# Reading an antibody interface with a Lactobacillaceae acetyltransferase

The target is an acetyltransferase from Lactobacillaceae: MIIRDFQPNDLDQVMKIWLEGNLNVHPFVDRKYWINNFEMVRDALQQSEIIVIEDKSQIIGFVGMQNTYLAGIFVKNKFRRHGVGSKLLNAIKRKYDSFTLEVYAENQAAVSFYNKQGLKIV

The starting antibody Fv, numbered sequentially along each of its VH and VL chains: VH: QVQLVQSGAEVKKPGSSVKVSCKASGYTFTHHGISWVRQAPGQGLEWIGGIMTNNDKTNYNAKFQGRVTITVDKSTTTAYMELSSLRSEDTAVYFCARLINIFFIYTMDVWGQGTTVTVSS VL: DIQMTQSPSSLSASVGDRVTITCKASQSILIFLAWYQQKPGKAPKFLIYAVSSRASGVPDRFSGSGSGTDFTLTISSLQPEDFATYFCQQQTLKTATFGQGTKLEIK

Predicted structure:
Amino acid sequence: MIIRDFQPNDLDQVMKIWLEGNLNVHPFVDRKYWINNFEMVRDALQQSEIIVIEDKSQIIGFVGMQNTYLAGIFVKNKFRRHGVGSKLLNAIKRKYDSFTLEVYAENQAAVSFYNKQGLKIV
Amino acid sequence: QVQLVQSGAEVKKPGSSVKVSCKASGYTFTHHGISWVRQAPGQGLEWIGGIMTNNDKTNYNAKFQGRVTITVDKSTTTAYMELSSLRSEDTAVYFCARLINIFFIYTMDVWGQGTTVTVSS
Amino acid sequence: DIQMTQSPSSLSASVGDRVTITCKASQSILIFLAWYQQKPGKAPKFLIYAVSSRASGVPDRFSGSGSGTDFTLTISSLQPEDFATYFCQQQTLKTATFGQGTKLEIK
Repeated sequence: MIIRDFQPNDLDQVMKIWLEGNLNVHPFVDRKYWINNFEMVRDALQQSEIIVIEDKSQIIGFVGMQNTYLAGIFVKNKFRRHGVGSKLLNAIKRKYDSFTLEVYAENQAAVSFYNKQGLKIV
Repeated sequence: QVQLVQSGAEVKKPGSSVKVSCKASGYTFTHHGISWVRQAPGQGLEWIGGIMTNNDKTNYNAKFQGRVTITVDKSTTTAYMELSSLRSEDTAVYFCARLINIFFIYTMDVWGQGTTVTVSS
Repeated sequence: DIQMTQSPSSLSASVGDRVTITCKASQSILIFLAWYQQKPGKAPKFLIYAVSSRASGVPDRFSGSGSGTDFTLTISSLQPEDFATYFCQQQTLKTATFGQGTKLEIK
């Protein structure tokens, strides 16, 4: 597994992982609308510094930062509970002295994950 | 607590300018954007534009392009919206709102109290 | 530019009623759809983001649904505090567009 900076060729894989993560949270989204909204998602992702993790030349997760704010961590469903999220978060911890994040309390999976990593939810 | 506090009401003459302030507190100012929205009397909400406080990138509603300038002062954690060449139809309550990014989805989660701007001769 | 059209413009209902407000986008907006509640003389209150996700503290009688261009806000059993004007909004980094609003009044 290799952690590295996002590159333009990663965009399609990163956007698919983002959509997969949001389909798990937002079951009403039909994937056929993806093509019509590609630019909107691209613009949202490109406002952040993106770090990817790849396995055998395939992107399996990413994290986005806006300055010292962590916007989100995303892991391919197949690779969840394999320490991928922790590896991405550790990479952020090595790069930044401190950072913050926001999650809604109703998202208990995210709250639990960040608490287990020693982060204080605000 | 996250809080946005706006400057007081303004009465302006046509052709003049107004600059509304929005003081943010309770969070790291450079983590989230600021959007500006207005509401004319008896009307709906109209987006004016916004600014990303980390890089000062602005986006404006085309209706206001050329008349609006949105800026921030990071040292005072304050955003500003200046609207020039005022007309009577610019009479409205002007709101600022925090533009938060959660999982790469932007929303206006905390709003200022509003600033009434009246343009009359 | 994306246009957001709400229906109806106003609605009369009684406490306990189920209410449905619709919002149509002029083009697909994926999941970038939010709902706000506004009472007279107050700033809008953030209600729902990403079509169906409630903000913290929003009662579960509020639900959102839809996809692509057609979206719905449902209030399953109206309470006295729910009489307000409701706005849908498309929100991306570069643009934000509100629907014209739906005023929900006591019958």

All structures and binding effects here are computed predictions, not measurements.

## 1. VH T30→S

Once VH T30→S is introduced, the predicted interaction with the target stays about the same. This CDR-H1 threonine only grazes target loop residue N67, whereas serine makes a backbone hydrogen bond to it. The new bond brings no clear advantage, so the starting design remains the baseline.

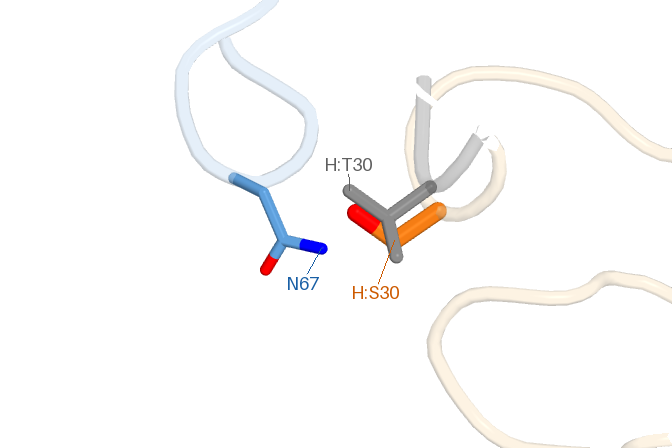
VH T30→S beside target N67, with the old side chain in gray, the new one in orange and the target in blue. Only one of the repeated predictions is pictured each time, with dashes for its possible hydrogen bonds; the text follows the consensus of the predictions, so the two can differ.

## 2. VL L30→H

VL L30→H is expected to lower affinity for the target. The CDR-L1 leucine lies against Y33, W34 and N37 on a target helix and makes a backbone hydrogen bond to N37. Histidine cannot be placed reliably, so its contacts are unknown. A polar ring may suit this largely aromatic surface less well than leucine, which stays.

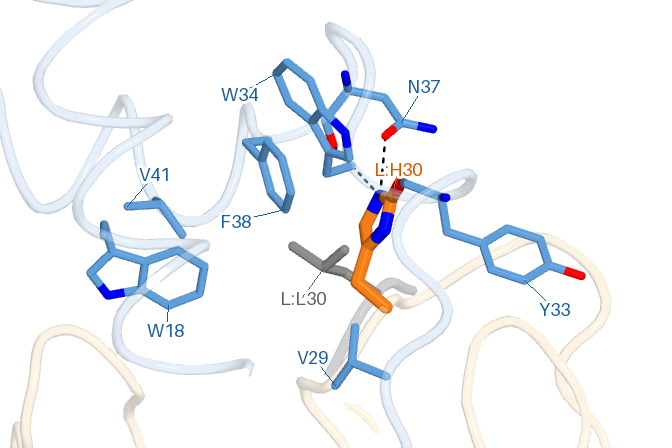
VL L30→H among target residues including Y33, W34 and N37.

## 3. VL F32→N

For the VL F32→N variant, predicted binding is far worse. This CDR-L1 phenylalanine covers a hydrophobic patch formed by target helix residues W18, M40 and V41. Small, polar asparagine is probably a poor cover for that patch, although its modelled position is too uncertain to confirm this. Phenylalanine is retained.

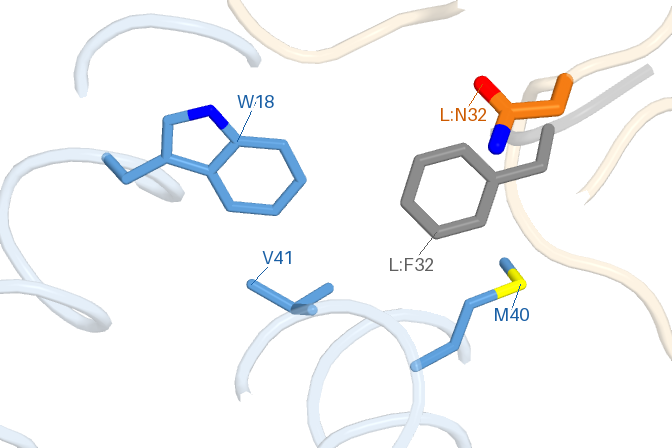
VL F32→N with target W18, M40 and V41.

## 4. VH I100→T

Grafting VH I100→T onto the baseline leaves its modelled grip essentially unchanged. At this CDR-H3 position, both residues rest against target E102, and their shared branching at the β-carbon may let one stand in for the other. Elsewhere, VH H32 gains contact with target E102 while VL L30 loses target Y33. The substitution is not kept.

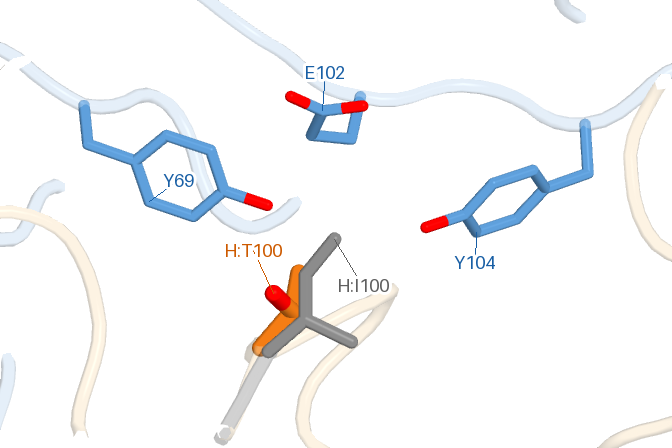
VH I100→T near target Y69, E102 and Y104.

## 5. VH T30→Y

With VH T30→Y in place, the computed interaction is much as before. Tyrosine turns a glancing contact with target N67 into fuller packing. Since neither small serine nor bulky tyrosine makes a clear difference, this position seems tolerant of size. The baseline keeps threonine.

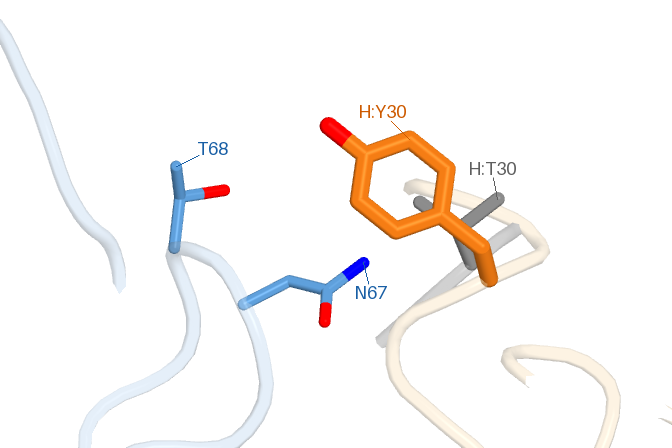
VH T30→Y beside target N67 and T68.

## 6. VH H31→N

VH H31→N is expected to raise affinity. The CDR-H1 histidine hydrogen-bonds to target T68 and T100 and leans against Y69. Asparagine gives up T100 but keeps the other partners, adding hydrogen bonds to target N67 and the backbone of T68, plus a backbone hydrogen bond to Q66. Its compact amide, both donor and acceptor, appears well matched to this polar loop.

CDR-H3 contacts also shift: VH I100 now meets target Y69, and VH N101 settles against target Q66 and A71, while VH I102 loses target E102 and VH F104 loses target S48. This variant becomes the baseline.

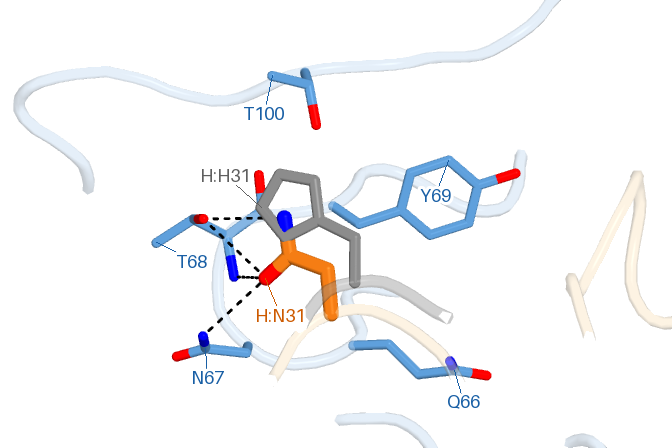
VH H31→N with target Q66, N67, T68, Y69 and T100.

## 7. VH F103→N

For the VH F103→N variant, predicted binding is far better. The CDR-H3 phenylalanine makes a backbone hydrogen bond to target W18, pairs its backbone with that of A71, and touches G72 and F74. Asparagine preserves all of this except the G72 contact, which passes to VH F104. Farther away, VL R54 gains a salt bridge to target E106, and VL L30 trades target V29 for W34.

A smaller residue may let the loop sit more comfortably against the target strand, though the contacts alone do not explain so large a gain. The new baseline carries both VH N31 and VH N103.

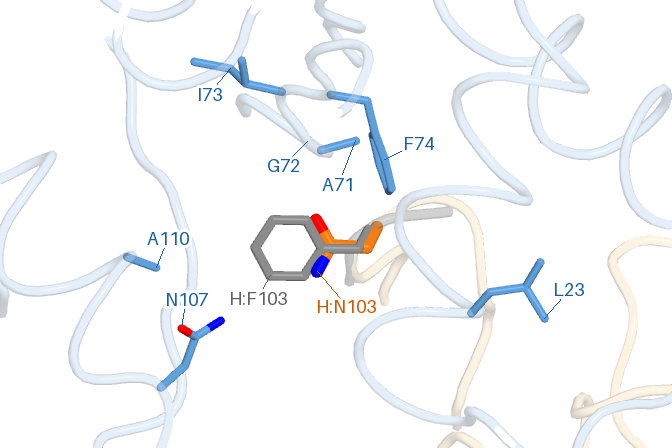
VH F103→N among target residues including A71, G72, I73 and F74.

## 8. VH Y106→K

Adding VH Y106→K to the baseline loosens its predicted grip. The CDR-H3 tyrosine lies against target A44 and hydrogen-bonds to Q66. Lysine still bonds to Q66, but leaves A44 to contact and hydrogen-bond with target Q47. Packing is also lost between VH I100 and target Y69, and between VL K94 and target D43. A flexible, charged chain apparently cannot replace the ring, even with an added hydrogen bond, so tyrosine stays.

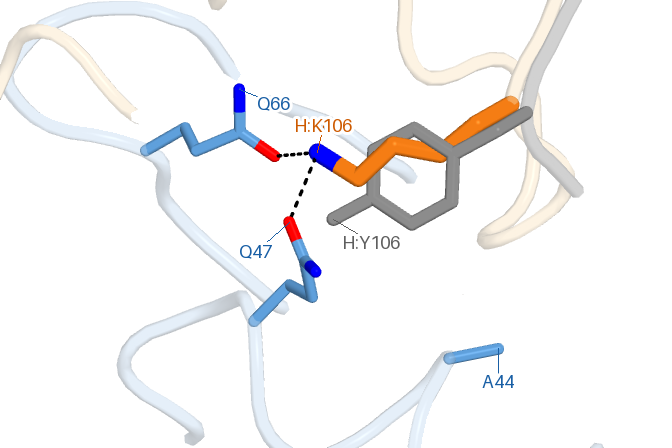
VH Y106→K with target A44, Q47 and Q66.

## 9. VH I100→G

Once VH I100→G is introduced, the modelled interaction weakens. Isoleucine touches target Y69 and E102, whereas glycine holds no lasting contact. Other losses include VH N101 against target A71 and the hydrogen bond from VH Y106 to target Q66. Target E102 gains a salt bridge with VH R98, but also lies near the like charge of VH D109.

Given that threonine is tolerated in the starting design, the position probably needs some bulk, either for packing or to restrain the loop. Isoleucine is retained.

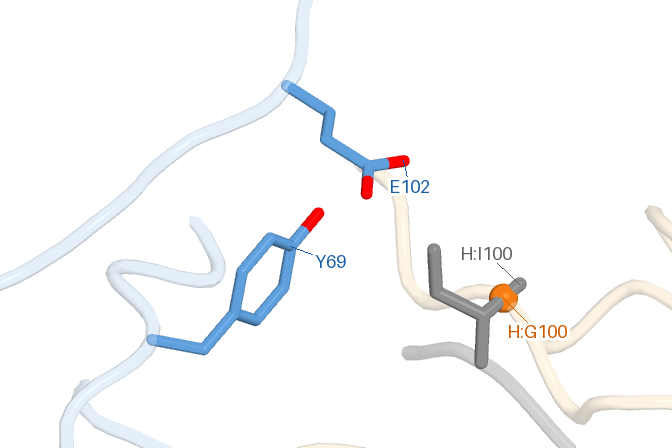
VH I100→G beside target Y69 and E102.

## 10. VH I102→V

VH I102→V is expected to leave affinity roughly intact. Valine is one carbon smaller, yet it rests against target Y104 as the CDR-H3 isoleucine does. That carbon seems dispensable, and the baseline is unchanged.

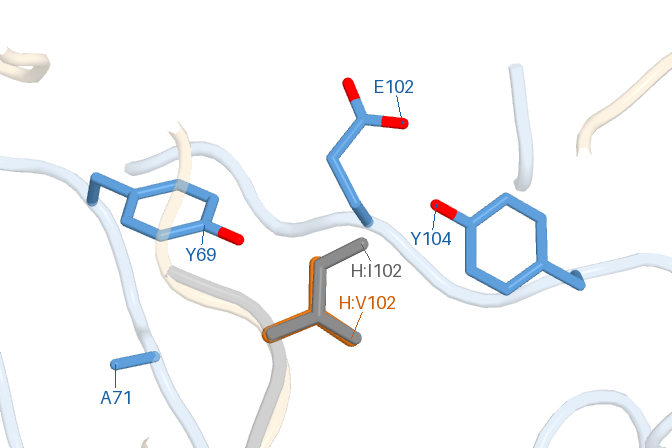
VH I102→V near target Y69, A71, E102 and Y104.

## 11. VL S52→Y

For the VL S52→Y variant, computed binding is hardly different. The CDR-L2 serine only brushes target H26, and tyrosine finds no consistent partner, so its larger surface seems to go unused. Nearby, VL L30 exchanges target W34 for L19, and VL I31 loses target H26. Serine stays.

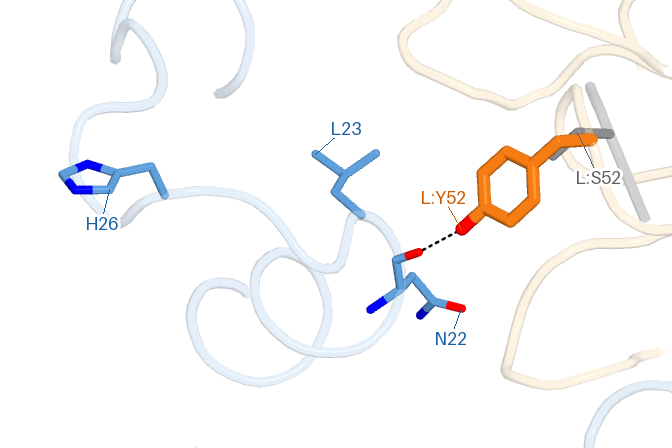
VL S52→Y near target N22, L23 and H26.

## 12. VH F104→G

Grafting VH F104→G onto the baseline is predicted to loosen its hold. This CDR-H3 ring fills a hydrophobic pocket between target helix residues W18, A44 and L45 and strand residues I50, F62, G64, A71, G72 and F74. Glycine merely skims W18 and A44, and neighboring VH I105 loses target W18. The emptied pocket is the likely cause, and phenylalanine is kept.

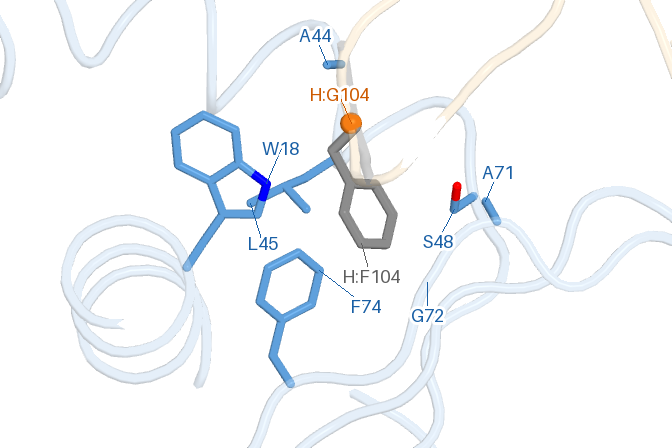
VH F104→G with target residues including W18, A44, L45 and F74.

## 13. VH Y106→F

After VH Y106→F, the predicted interaction persists at about the same strength. Removing the hydroxyl removes the hydrogen bond to target Q66, but the ring remains against A44. Lysine, by comparison, keeps that bond and fares worse, which suggests that the ring matters more than the hydroxyl. The baseline retains tyrosine.

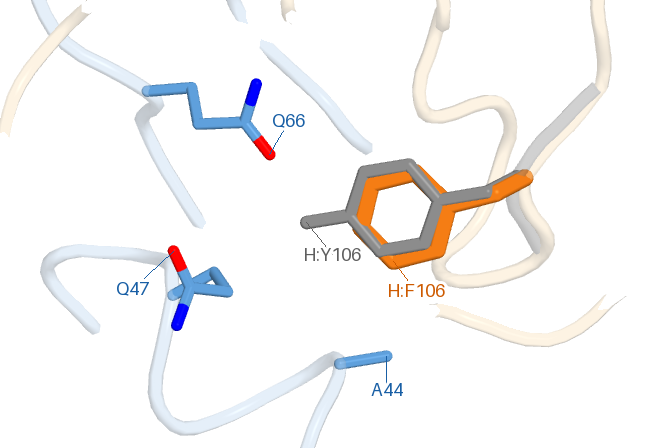
VH Y106→F with target A44, Q47 and Q66.

## 14. VL Y49→A

VL Y49→A is expected to have little effect on affinity. This framework tyrosine sits against target Y104, which alanine scarcely reaches. Meanwhile, VH I102 gains target E102 and VL L93 loses target D43. The aromatic contact appears either to contribute little or to be readily offset. The substitution is not carried forward.

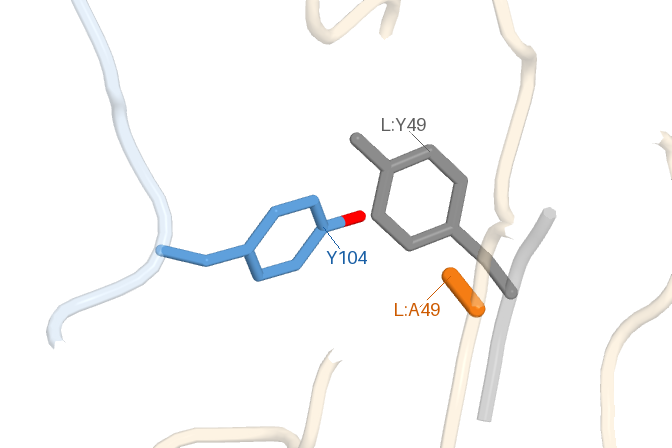
VL Y49→A beside target Y104.

## 15. VH I102→Y

For the VH I102→Y variant, modelled binding is about the same. Isoleucine contacts target Y104, while tyrosine extends across E102 and V103 as well. VH R98 also gains a salt bridge to target E102, and VL L30 loses target Y33. The added contacts bring no clear benefit, and together with the valine result this suggests a permissive position. The baseline stands.

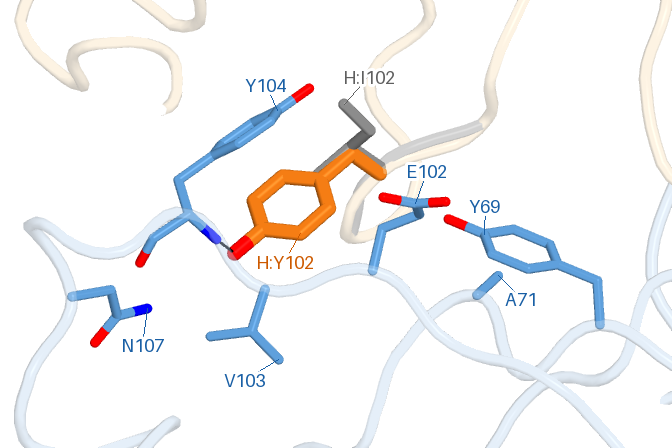
VH I102→Y among target residues including E102, V103 and Y104.

## The resulting design and what the target favors

The best design in the series carries VH H31→N and VH F103→N and is predicted to bind far better than the start: VH: QVQLVQSGAEVKKPGSSVKVSCKASGYTFTNHGISWVRQAPGQGLEWIGGIMTNNDKTNYNAKFQGRVTITVDKSTTTAYMELSSLRSEDTAVYFCARLININFIYTMDVWGQGTTVTVSS VL: DIQMTQSPSSLSASVGDRVTITCKASQSILIFLAWYQQKPGKAPKFLIYAVSSRASGVPDRFSGSGSGTDFTLTISSLQPEDFATYFCQQQTLKTATFGQGTKLEIK

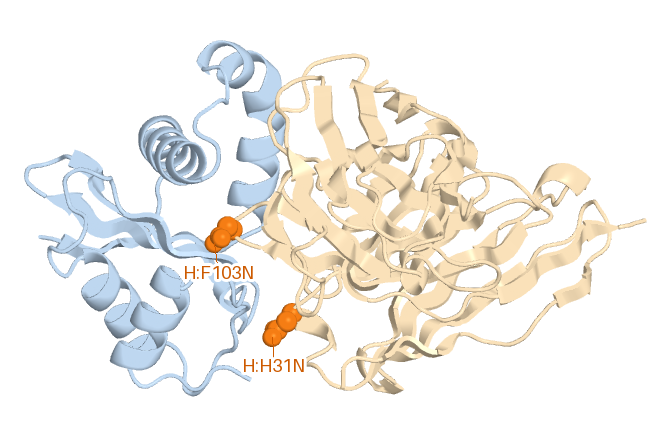
The whole final complex, with the target in pale blue, the binder in pale orange and the side chains of VH N31 and VH N103 as orange spheres.

The predictions favor a hydrophobic center built around target W18. An aromatic ring at VH 104 fills the pocket between helices and strands, another at VL 32 covers target W18, M40 and V41, and leucine at VL 30 lies along target Y33 and W34. Either tyrosine or phenylalanine serves at VH 106, and a branched side chain suits VH 100.

Along the target loop and strand from Q66 to F74, the predictions favor compact hydrogen-bonding residues: asparagine over histidine at VH 31, and especially asparagine over phenylalanine at VH 103. VH N101 also bonds to this stretch, while VL R54 and VL K94 form salt bridges with target E106 and D43, respectively, though no variant tests these residues directly.

VH 30, VH 102, VL 49 and VL 52 tolerate the substitutions tried, and added bulk earns no predicted gain where it is tested among them. The changes to avoid, by these predictions, are glycine at VH 100 or VH 104, lysine at VH 106, histidine at VL 30 and, above all, asparagine in place of the ring at VL 32.